The surface covered by the binder combined loops with an adjoining helical face, and it offered exposed hydrophobic side chains among polar groups able to form hydrogen bonds. It belonged to a DUF4160 domain-containing protein from Sulfobacillus thermosulfidooxidans, and the binder was a nanobody. All structures and binding changes described here were computed, not measured.

Target sequence: MPKIAEWGRIRIYMYYPPKEHPPCHIHIKGIGCEVSVDFLGNILKGISICFSTSEWKNVMNWINNHQKELQENCTRAQNHRNLNSIPYP

Starting nanobody: QVQLVESGGGLVQAGDSLRLSCAASGRISDNYIMAWFRQAPGKEREFVAAIMWSSDFSYYADSVRGRFTISKDNAKNTVNLRMNSLKSEDTAIYYCAAMRFNGYGRSYYADSYDYWGQGTQVTVSS

Predicted complex (target, then binder):
């Protein structure tokens, strides 16, 4: 499971298919927390409250700032290519 | 501060295609989500499709996935909905909507959208 970003306690992962369903999404992991979100910020699984308010806001801002890189990684994942690391912030 | 105007609605037959357009006046920044909602008589507005203004990422309600395509033209400041294989249950007023990406998600919910057009009627006859 490739890690595409990290900062502080936050680790962000994108899965390879074969059975990844639309839409493109990422997994946000912390200590005892895991939430998956799409690139519109909608929560697909998990509950964001297990992250602090500022941690969650930083993740959402990061998603907004890196839309193009996230889309490229989703395309790469669908084509079974190595994923690019995405910087923080 | 953003004003949205839909066009392209009309009366069509089942199986036909139709293209809706939403023109925005005012600045659309990269952090906007643009969406289409629809409302049939006697029903609540329901989500149809959304697109991130800064990318081509898009999402569709299950009822339209595979038949409808949302797209955008940043240069023309427009969002479009191409509707193929129309069914009578697609009959509704279609609304263009916009929200800022705000860190809370909820782009599938009408209450999250700050700006709305006046709507364009689509009627699909059998």
């Amino acid at each position: 499971m490739p890690k595409i970003a990290e900062w502080g306690r936050i680790r962000i992962y994108m899965y390879y298919p074969p059975k990844e369903h639309p839409p493109c999404h990422i997994h946000i992991k912390g200590i005892g927390c895991e939430v998956s979100v799409d690139f519109l910020g909608n929560i697909l699984k998990g509950i964001s409250i297990c992250f602090s308010t500022s941690e969650w806001k930083n993740v959402m801002n990061w998603i907004n700032n890196h839309q193009k890189e996230l889309q490229e990684n989703c395309t790469r994942a669908q084509n079974h290519r190595n994923l690019n690391s995405i910087p923080y912030p | 501060q953003v004003q949205l105007v839909e066009s392209g609605g009309g009366l069509v037959q089942a199986g036909d295609s139709l293209r809706l357009s939403c023109a925005a006046s005012g600045r659309i920044s990269d952090n906007y989500i643009m969406a289409w909602f629809r409302q049939a008589p006697g029903k609540e507005r329901e989500f149809v499709a959304a697109i991130m203004w800064s990318s081509d990422f898009s999402y569709y309600a299950d009822s339209v996935r595979g038949r409808f395509t949302i797209s955008k033209d940043n240069a023309k400041n427009t969002v479009n909905l191409r509707m193929n294989s129309l069914k009578s249950e697609d009959t509704a007023i279609y609304y263009c909507a916009a929200m800022r990406f705000n860190g809370y998600g909820r782009s599938y919910y009408a209450d999250s959208y700050d700006y709305w057009g006046q709507g364009t009627q689509v009627t699909v006859s059998s």

Residues were numbered sequentially along each chain, without an antibody numbering scheme. At the outset, all three binding loops of the nanobody converged on target L40, through I33 in CDR1, M52 and F57 in CDR2, and F101 and S107 in CDR3. Each candidate was made by substitution in the best binder so far, called the incumbent, and replaced it only if predicted to bind better.

The first candidate combined D30I, Y59F, G105T and S107D. Binder D30 had grazed target N64, Y59 had rested on target P23, and G105 had brushed target L40, G41 and N42. Binder S107 had touched target L40 and hydrogen-bonded to target N42. As a result of these substitutions, predicted affinity fell. The variant could not be placed reliably on the target. Disturbed bonding to N42 was one possible cause, but no single change could be blamed.

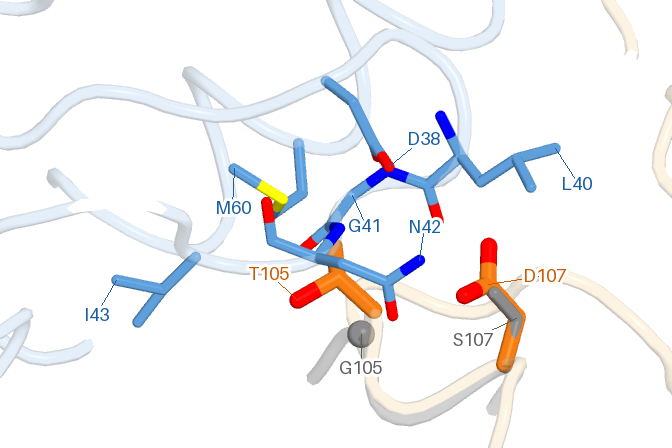
G105T and S107D, laid onto the earlier pose near target D38, L40, G41 and N42, with old side chains gray, new ones orange and target residues blue. Each close-up shows one of several predicted models, with close polar atoms joined by dashes; a bond that most other predictions lack is treated as absent in the text.

S58T added a methyl group to a CDR2 serine that had no consistent contact with the target. The variant's affinity was estimated to be close to that of the incumbent. Threonine made no lasting contact either, which probably explained the indifference, and the serine stayed.

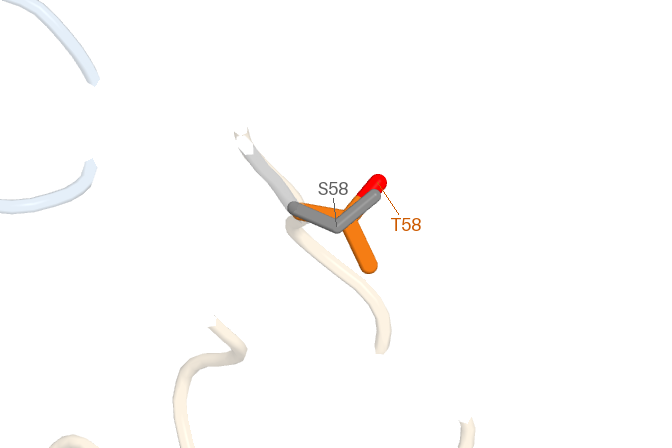
S58T, with no target residue near enough to be drawn.

G105Q put a long polar side chain on the CDR3 glycine that skimmed target L40, G41 and N42. It yielded a binder expected to grip the target less firmly than the incumbent. No dependable pose emerged. Glycine lets a backbone approach a surface closely, and glutamine may have lacked room.

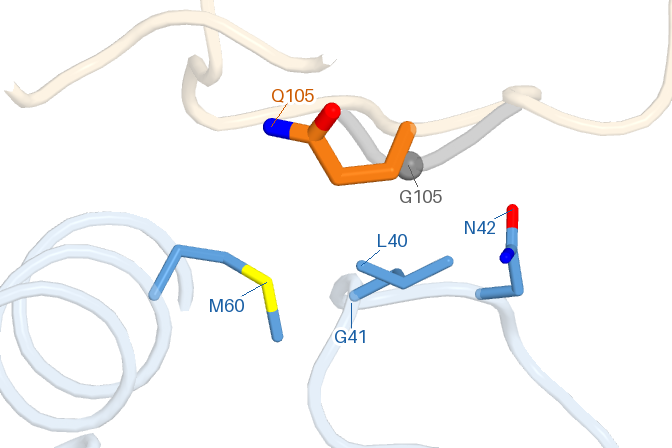
G105Q beside target L40, G41, N42 and M60.

G105L placed a hydrophobic side chain at the same position, next to the same target loop. It weakened predicted binding, and the binder's placement was again uncertain. Since polar and nonpolar replacements both fared poorly, glycine's small size or backbone freedom seemed to be what mattered.

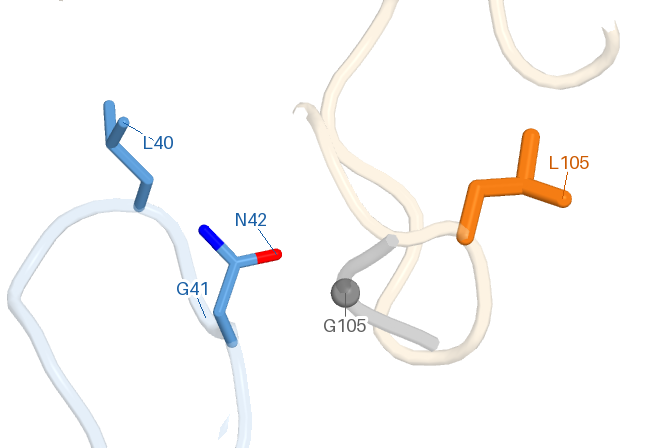
G105L, laid onto the earlier pose beside target L40, G41 and N42.

I33K exchanged the CDR1 isoleucine lying against target L40 for lysine. Introduced into the binder, it compromised the computed affinity. The new contacts could not be trusted, but a charged group would plausibly pay to shed its water beside a leucine that offered no compensating interaction.

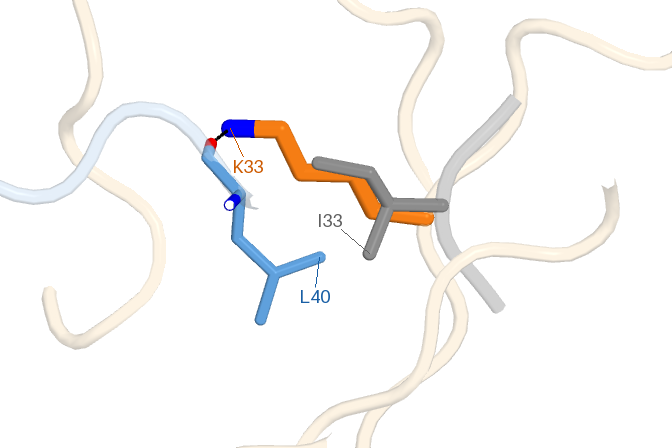
I33K next to target L40.

S54Y enlarged a CDR2 serine that had only glancing contact with target Q67 and K68. Owing to this substitution, the modelled complex weakened. It had no well-defined arrangement, perhaps because the ring was too bulky for this edge of the site.

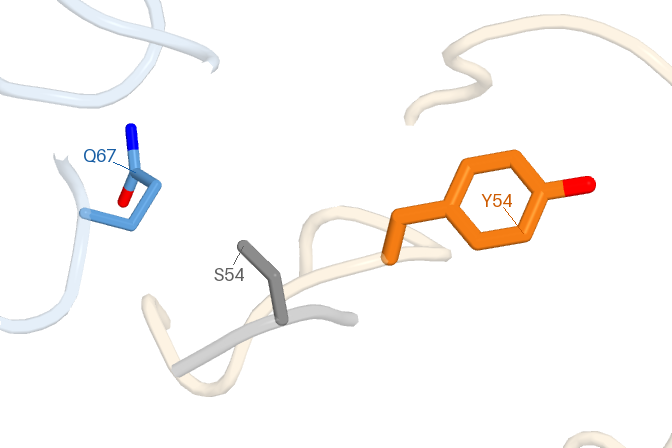
S54Y next to target Q67.

Y59M replaced the CDR2 tyrosine resting on target P23 with a flexible, nonpolar side chain. As a result, predicted affinity was gained, and this candidate became the incumbent. Methionine kept the contact with target P23 and also reached target L40, although binder Y108 lost its hydrogen bond to target N42. Better coverage of the exposed leucine probably outweighed that loss.

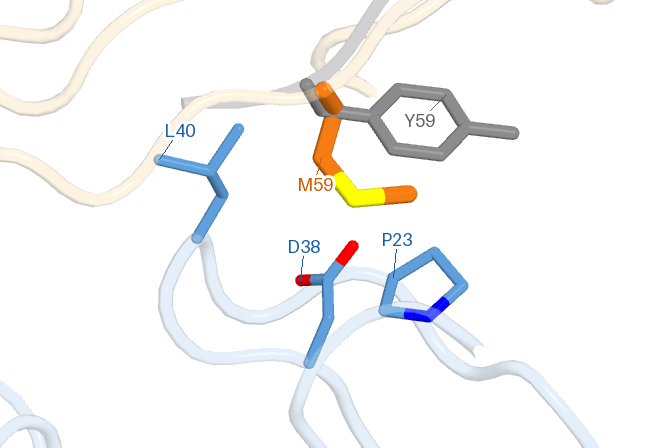
Y59M among target P23, D38 and L40.

S55A removed the hydroxyl from a CDR2 serine that hydrogen-bonded to target Q67. The variant's affinity was estimated to be far lower than that of the incumbent, and no reliable pose remained. So large an effect from so small a change suggested that the hydroxyl mattered, through its bond to the target or by steadying its own loop.

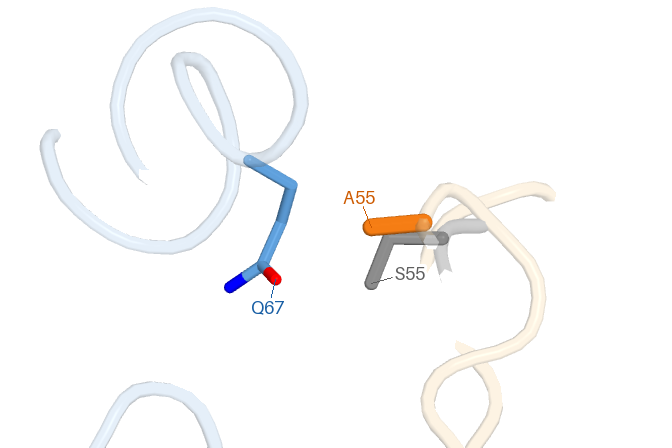
S55A next to target Q67.

Y108F likewise removed a hydroxyl, here from a CDR3 tyrosine lying against target N42. It yielded a binder predicted to grip about as firmly as the incumbent. Phenylalanine preserved the contact, so the ring appeared sufficient in this setting. With nothing gained, tyrosine was retained.

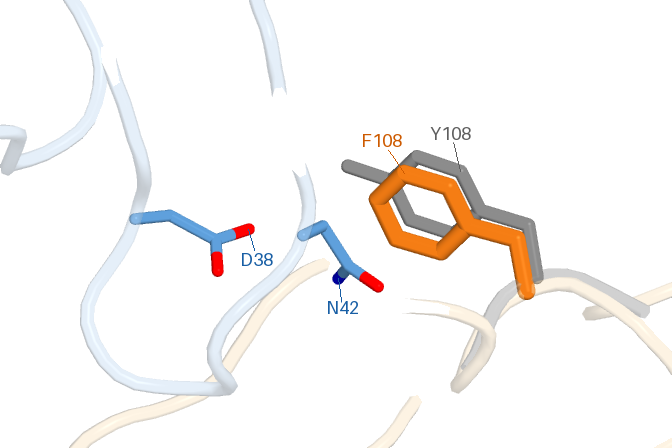
Y108F beside target D38 and N42.

The next candidate combined F57Y, M59Y, F101H and G105Y. Binder F57 had covered target C24, D38, F39 and L40, with M59 against target P23 and L40. Binder F101 had spanned target L40, G41, M60, I63 and N64, while G105 now shared a backbone hydrogen bond with target G41. Together the substitutions greatly weakened predicted binding and left the pose unresolved. Making the phenylalanine sites more polar and crowding the glycine site could each have contributed.

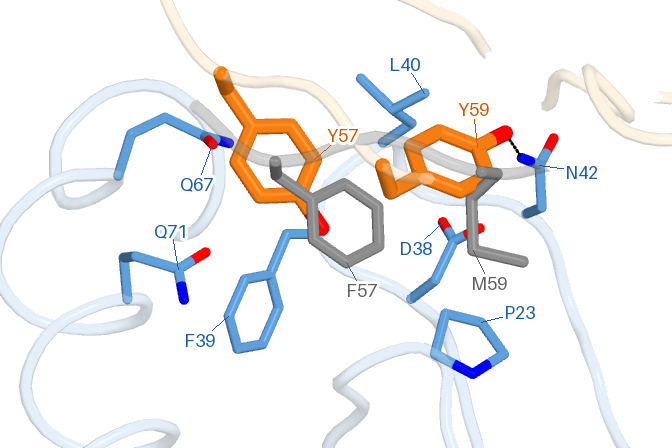
F57Y and M59Y near target P23, D38, F39 and L40.

F57W alone enlarged the CDR2 ring that sat on target C24, D38, F39 and L40. Once introduced, it gave a severely compromised computed affinity, with no trustworthy placement. Tryptophan kept the aromatic character, so its size or shape was the likely difficulty.

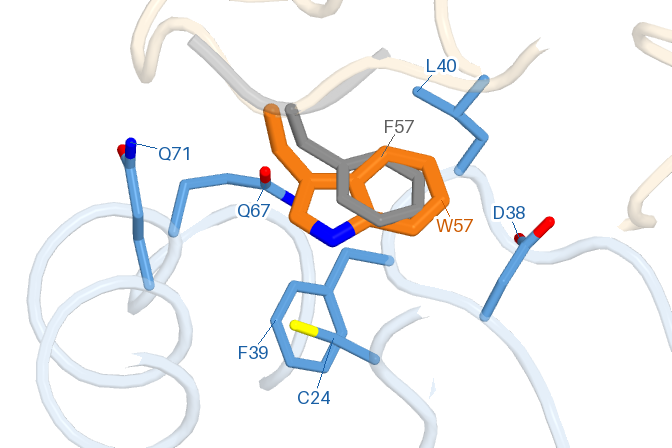
F57W among target C24, D38, F39, L40, Q67 and Q71.

I33T, F57N, G103N and Y108L came together. Binder I33 had touched target L40, F57 the target patch around F39, and Y108 target N42, while the backbone of binder G103 had hydrogen-bonded to target W56. Owing to these substitutions, the modelled complex weakened sharply and had no settled geometry. Loss of hydrophobic cover around target L40 was a reasonable explanation, though the individual effects could not be separated.

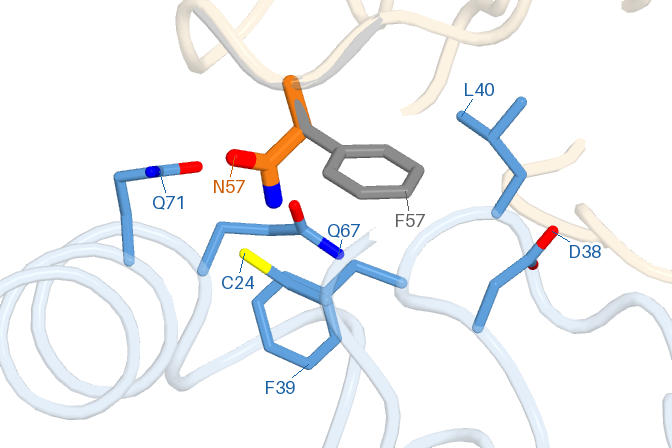
F57N, laid onto the earlier pose near target C24, D38, F39 and L40.

F101T put a small polar residue in place of the CDR3 ring that bridged target L40 and G41 in the loop and M60, I63 and N64 on the helix. As a result, much of the predicted affinity was lost. No convincing pose was found, and threonine was presumably too short to connect those surfaces.

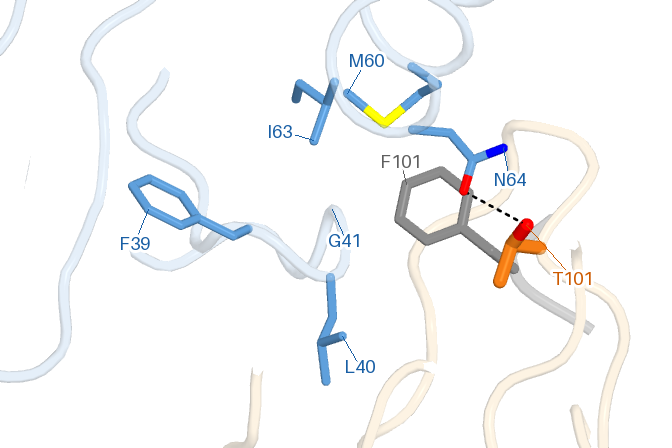
F101T among target L40, G41, M60, I63 and N64.

G103I added a branched hydrophobic side chain where CDR3 had offered only a backbone hydrogen bond to target W56. The variant's affinity was estimated to be higher than that of the incumbent, which it replaced. The hydrogen bond survived, and isoleucine settled against target K57 and M60. Unlike binder G105, this glycine apparently had usable space beside it, where methionine and the hydrocarbon stem of lysine could supply nonpolar contact.

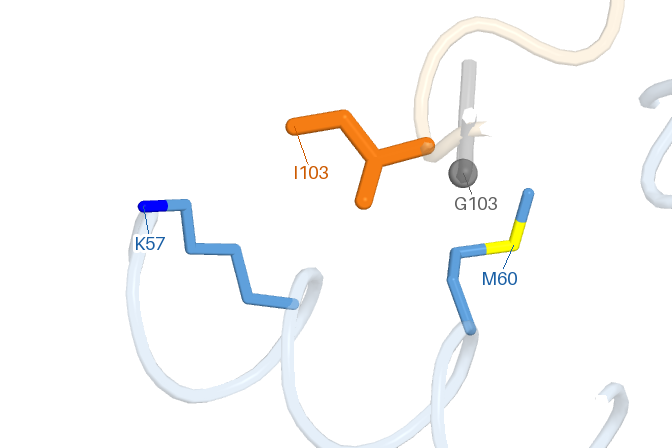
G103I beside target K57 and M60.

M52R and N102K introduced positive charges into CDR2 and CDR3. Binder M52 had leaned on target L40 and Q67, whereas N102 had scarcely reached target M60. The pair yielded a binder expected to grip more firmly, and both were carried forward. Arginine hydrogen-bonded to the backbone and side chain of target N64 and lay along target Q67. Lysine still only grazed the target, and binder Y108 lost a hydrogen bond to target D38. The new bonds offered a plausible explanation, but neither substitution was tested alone.

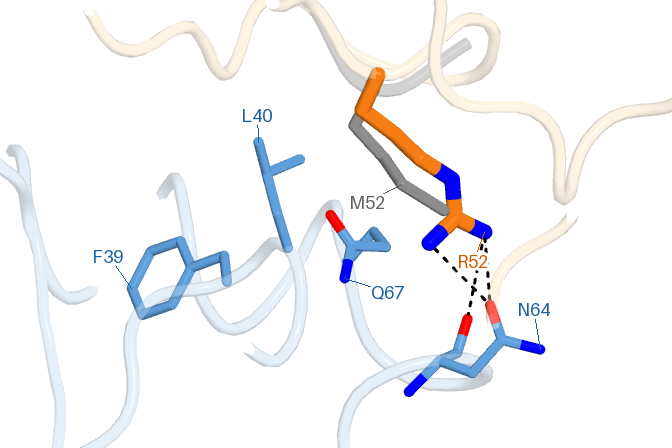
M52R among target F39, L40, N64 and Q67.

R52Q and Y104H changed that arginine, with its bonds to target N64, and a CDR3 tyrosine resting on target W56. They greatly weakened predicted binding, leaving no credible pose. The shorter glutamine may have fallen short of N64, and histidine may have covered the tryptophan less well, but their shares of the loss were unknown.

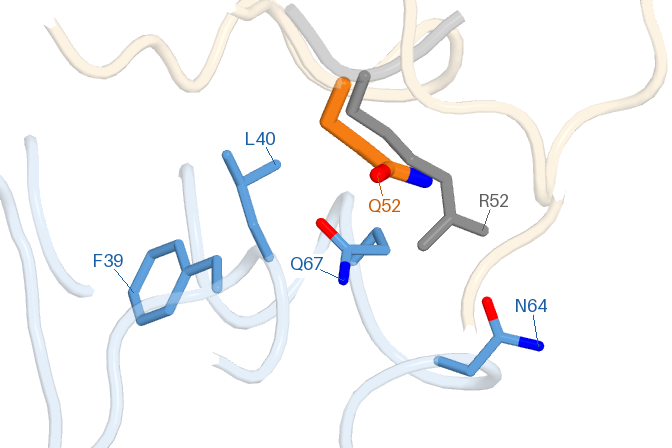
R52Q among target F39, L40, N64 and Q67.

D56P, F57L, S58T and M59Y rewrote a continuous stretch of CDR2. Binder D56 and S58 had lacked stable contacts, F57 had covered target P23, C24, D38, F39 and L40, and M59 had by now touched only target L40. Introduced together, the substitutions improved the computed affinity, and all passed into the new incumbent. Proline met target Q71, leucine lay against target C24, F39 and Q71, and tyrosine covered target P23, D38 and L40. Threonine stayed out of steady contact, while binder Y108 regained its hydrogen bond to target D38. Although methionine had earlier been favored over tyrosine at position 59, the smaller leucine may now have made room for the ring, and proline may have stiffened the loop. The gain could be assigned only to the combination.

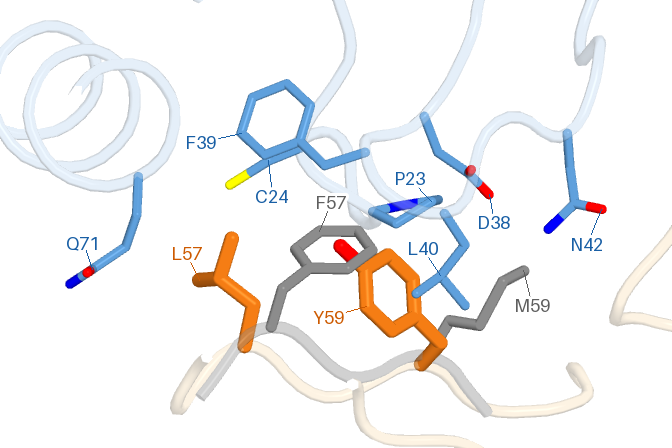
F57L and M59Y among target P23, C24, D38, F39, L40 and Q71.

I103V shortened the CDR3 isoleucine that touched target K57 and M60 and bonded through its backbone to target W56. With this substitution, the modelled complex stayed about as strong as before. Valine kept the side-chain contacts, which may have sufficed, although the contacts did not explain why losing the hydrogen bond cost so little. Isoleucine was retained.

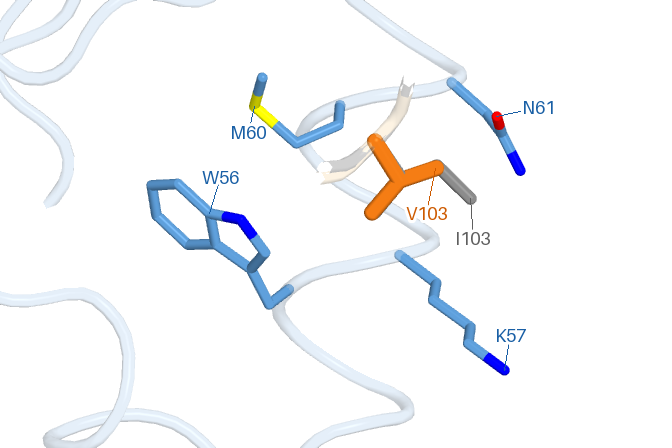
I103V beside target W56, K57, M60 and N61.

The best design overall carried M52R, D56P, F57L, S58T, N102K and G103I, with position 59 returned to its original tyrosine. It was predicted to bind far better than the starting nanobody, and its interface was modelled with confidence.

Final nanobody: QVQLVESGGGLVQAGDSLRLSCAASGRISDNYIMAWFRQAPGKEREFVAAIRWSSPLTYYADSVRGRFTISKDNAKNTVNLRMNSLKSEDTAIYYCAAMRFKIYGRSYYADSYDYWGQGTQVTVSS

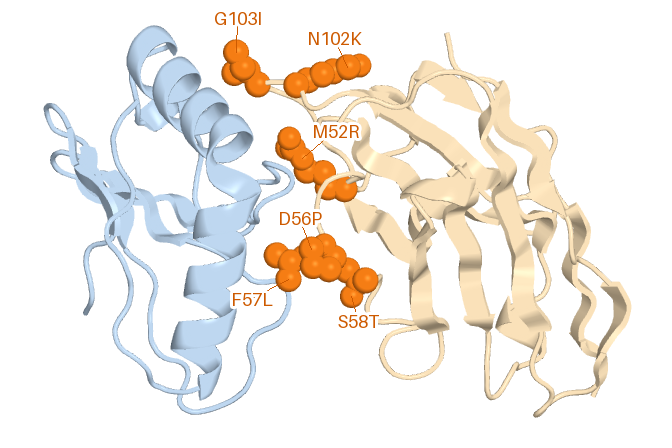
The whole final complex, with the target pale blue, the binder pale orange and side chains that differ from the start as orange spheres.

Taken together, the predictions favored a binder that surrounded target L40 with nonpolar surface, supplied by I33, the ring of Y59 and F101, which also reached the target helix. They favored a branched aliphatic residue, isoleucine or valine, at binder position 103 against target K57 and M60. In CDR2, P56 and L57 were favored as part of a combination with T58 and Y59 that extended the contact to target Q71.

Around this core, the preferred design kept serine at binder position 55 and set R52 against target N64, Y104 against target W56, and S107 and an aromatic residue at 108 against target N42. The evidence for positions 52, 104 and 107 came only from contacts and combined substitutions, while position 58 accepted serine or threonine. The predictions argued against adding a side chain at binder G105, placing lysine at 33, tyrosine at 54 or tryptophan at 57, and removing the hydroxyl at 55 or the ring at 101.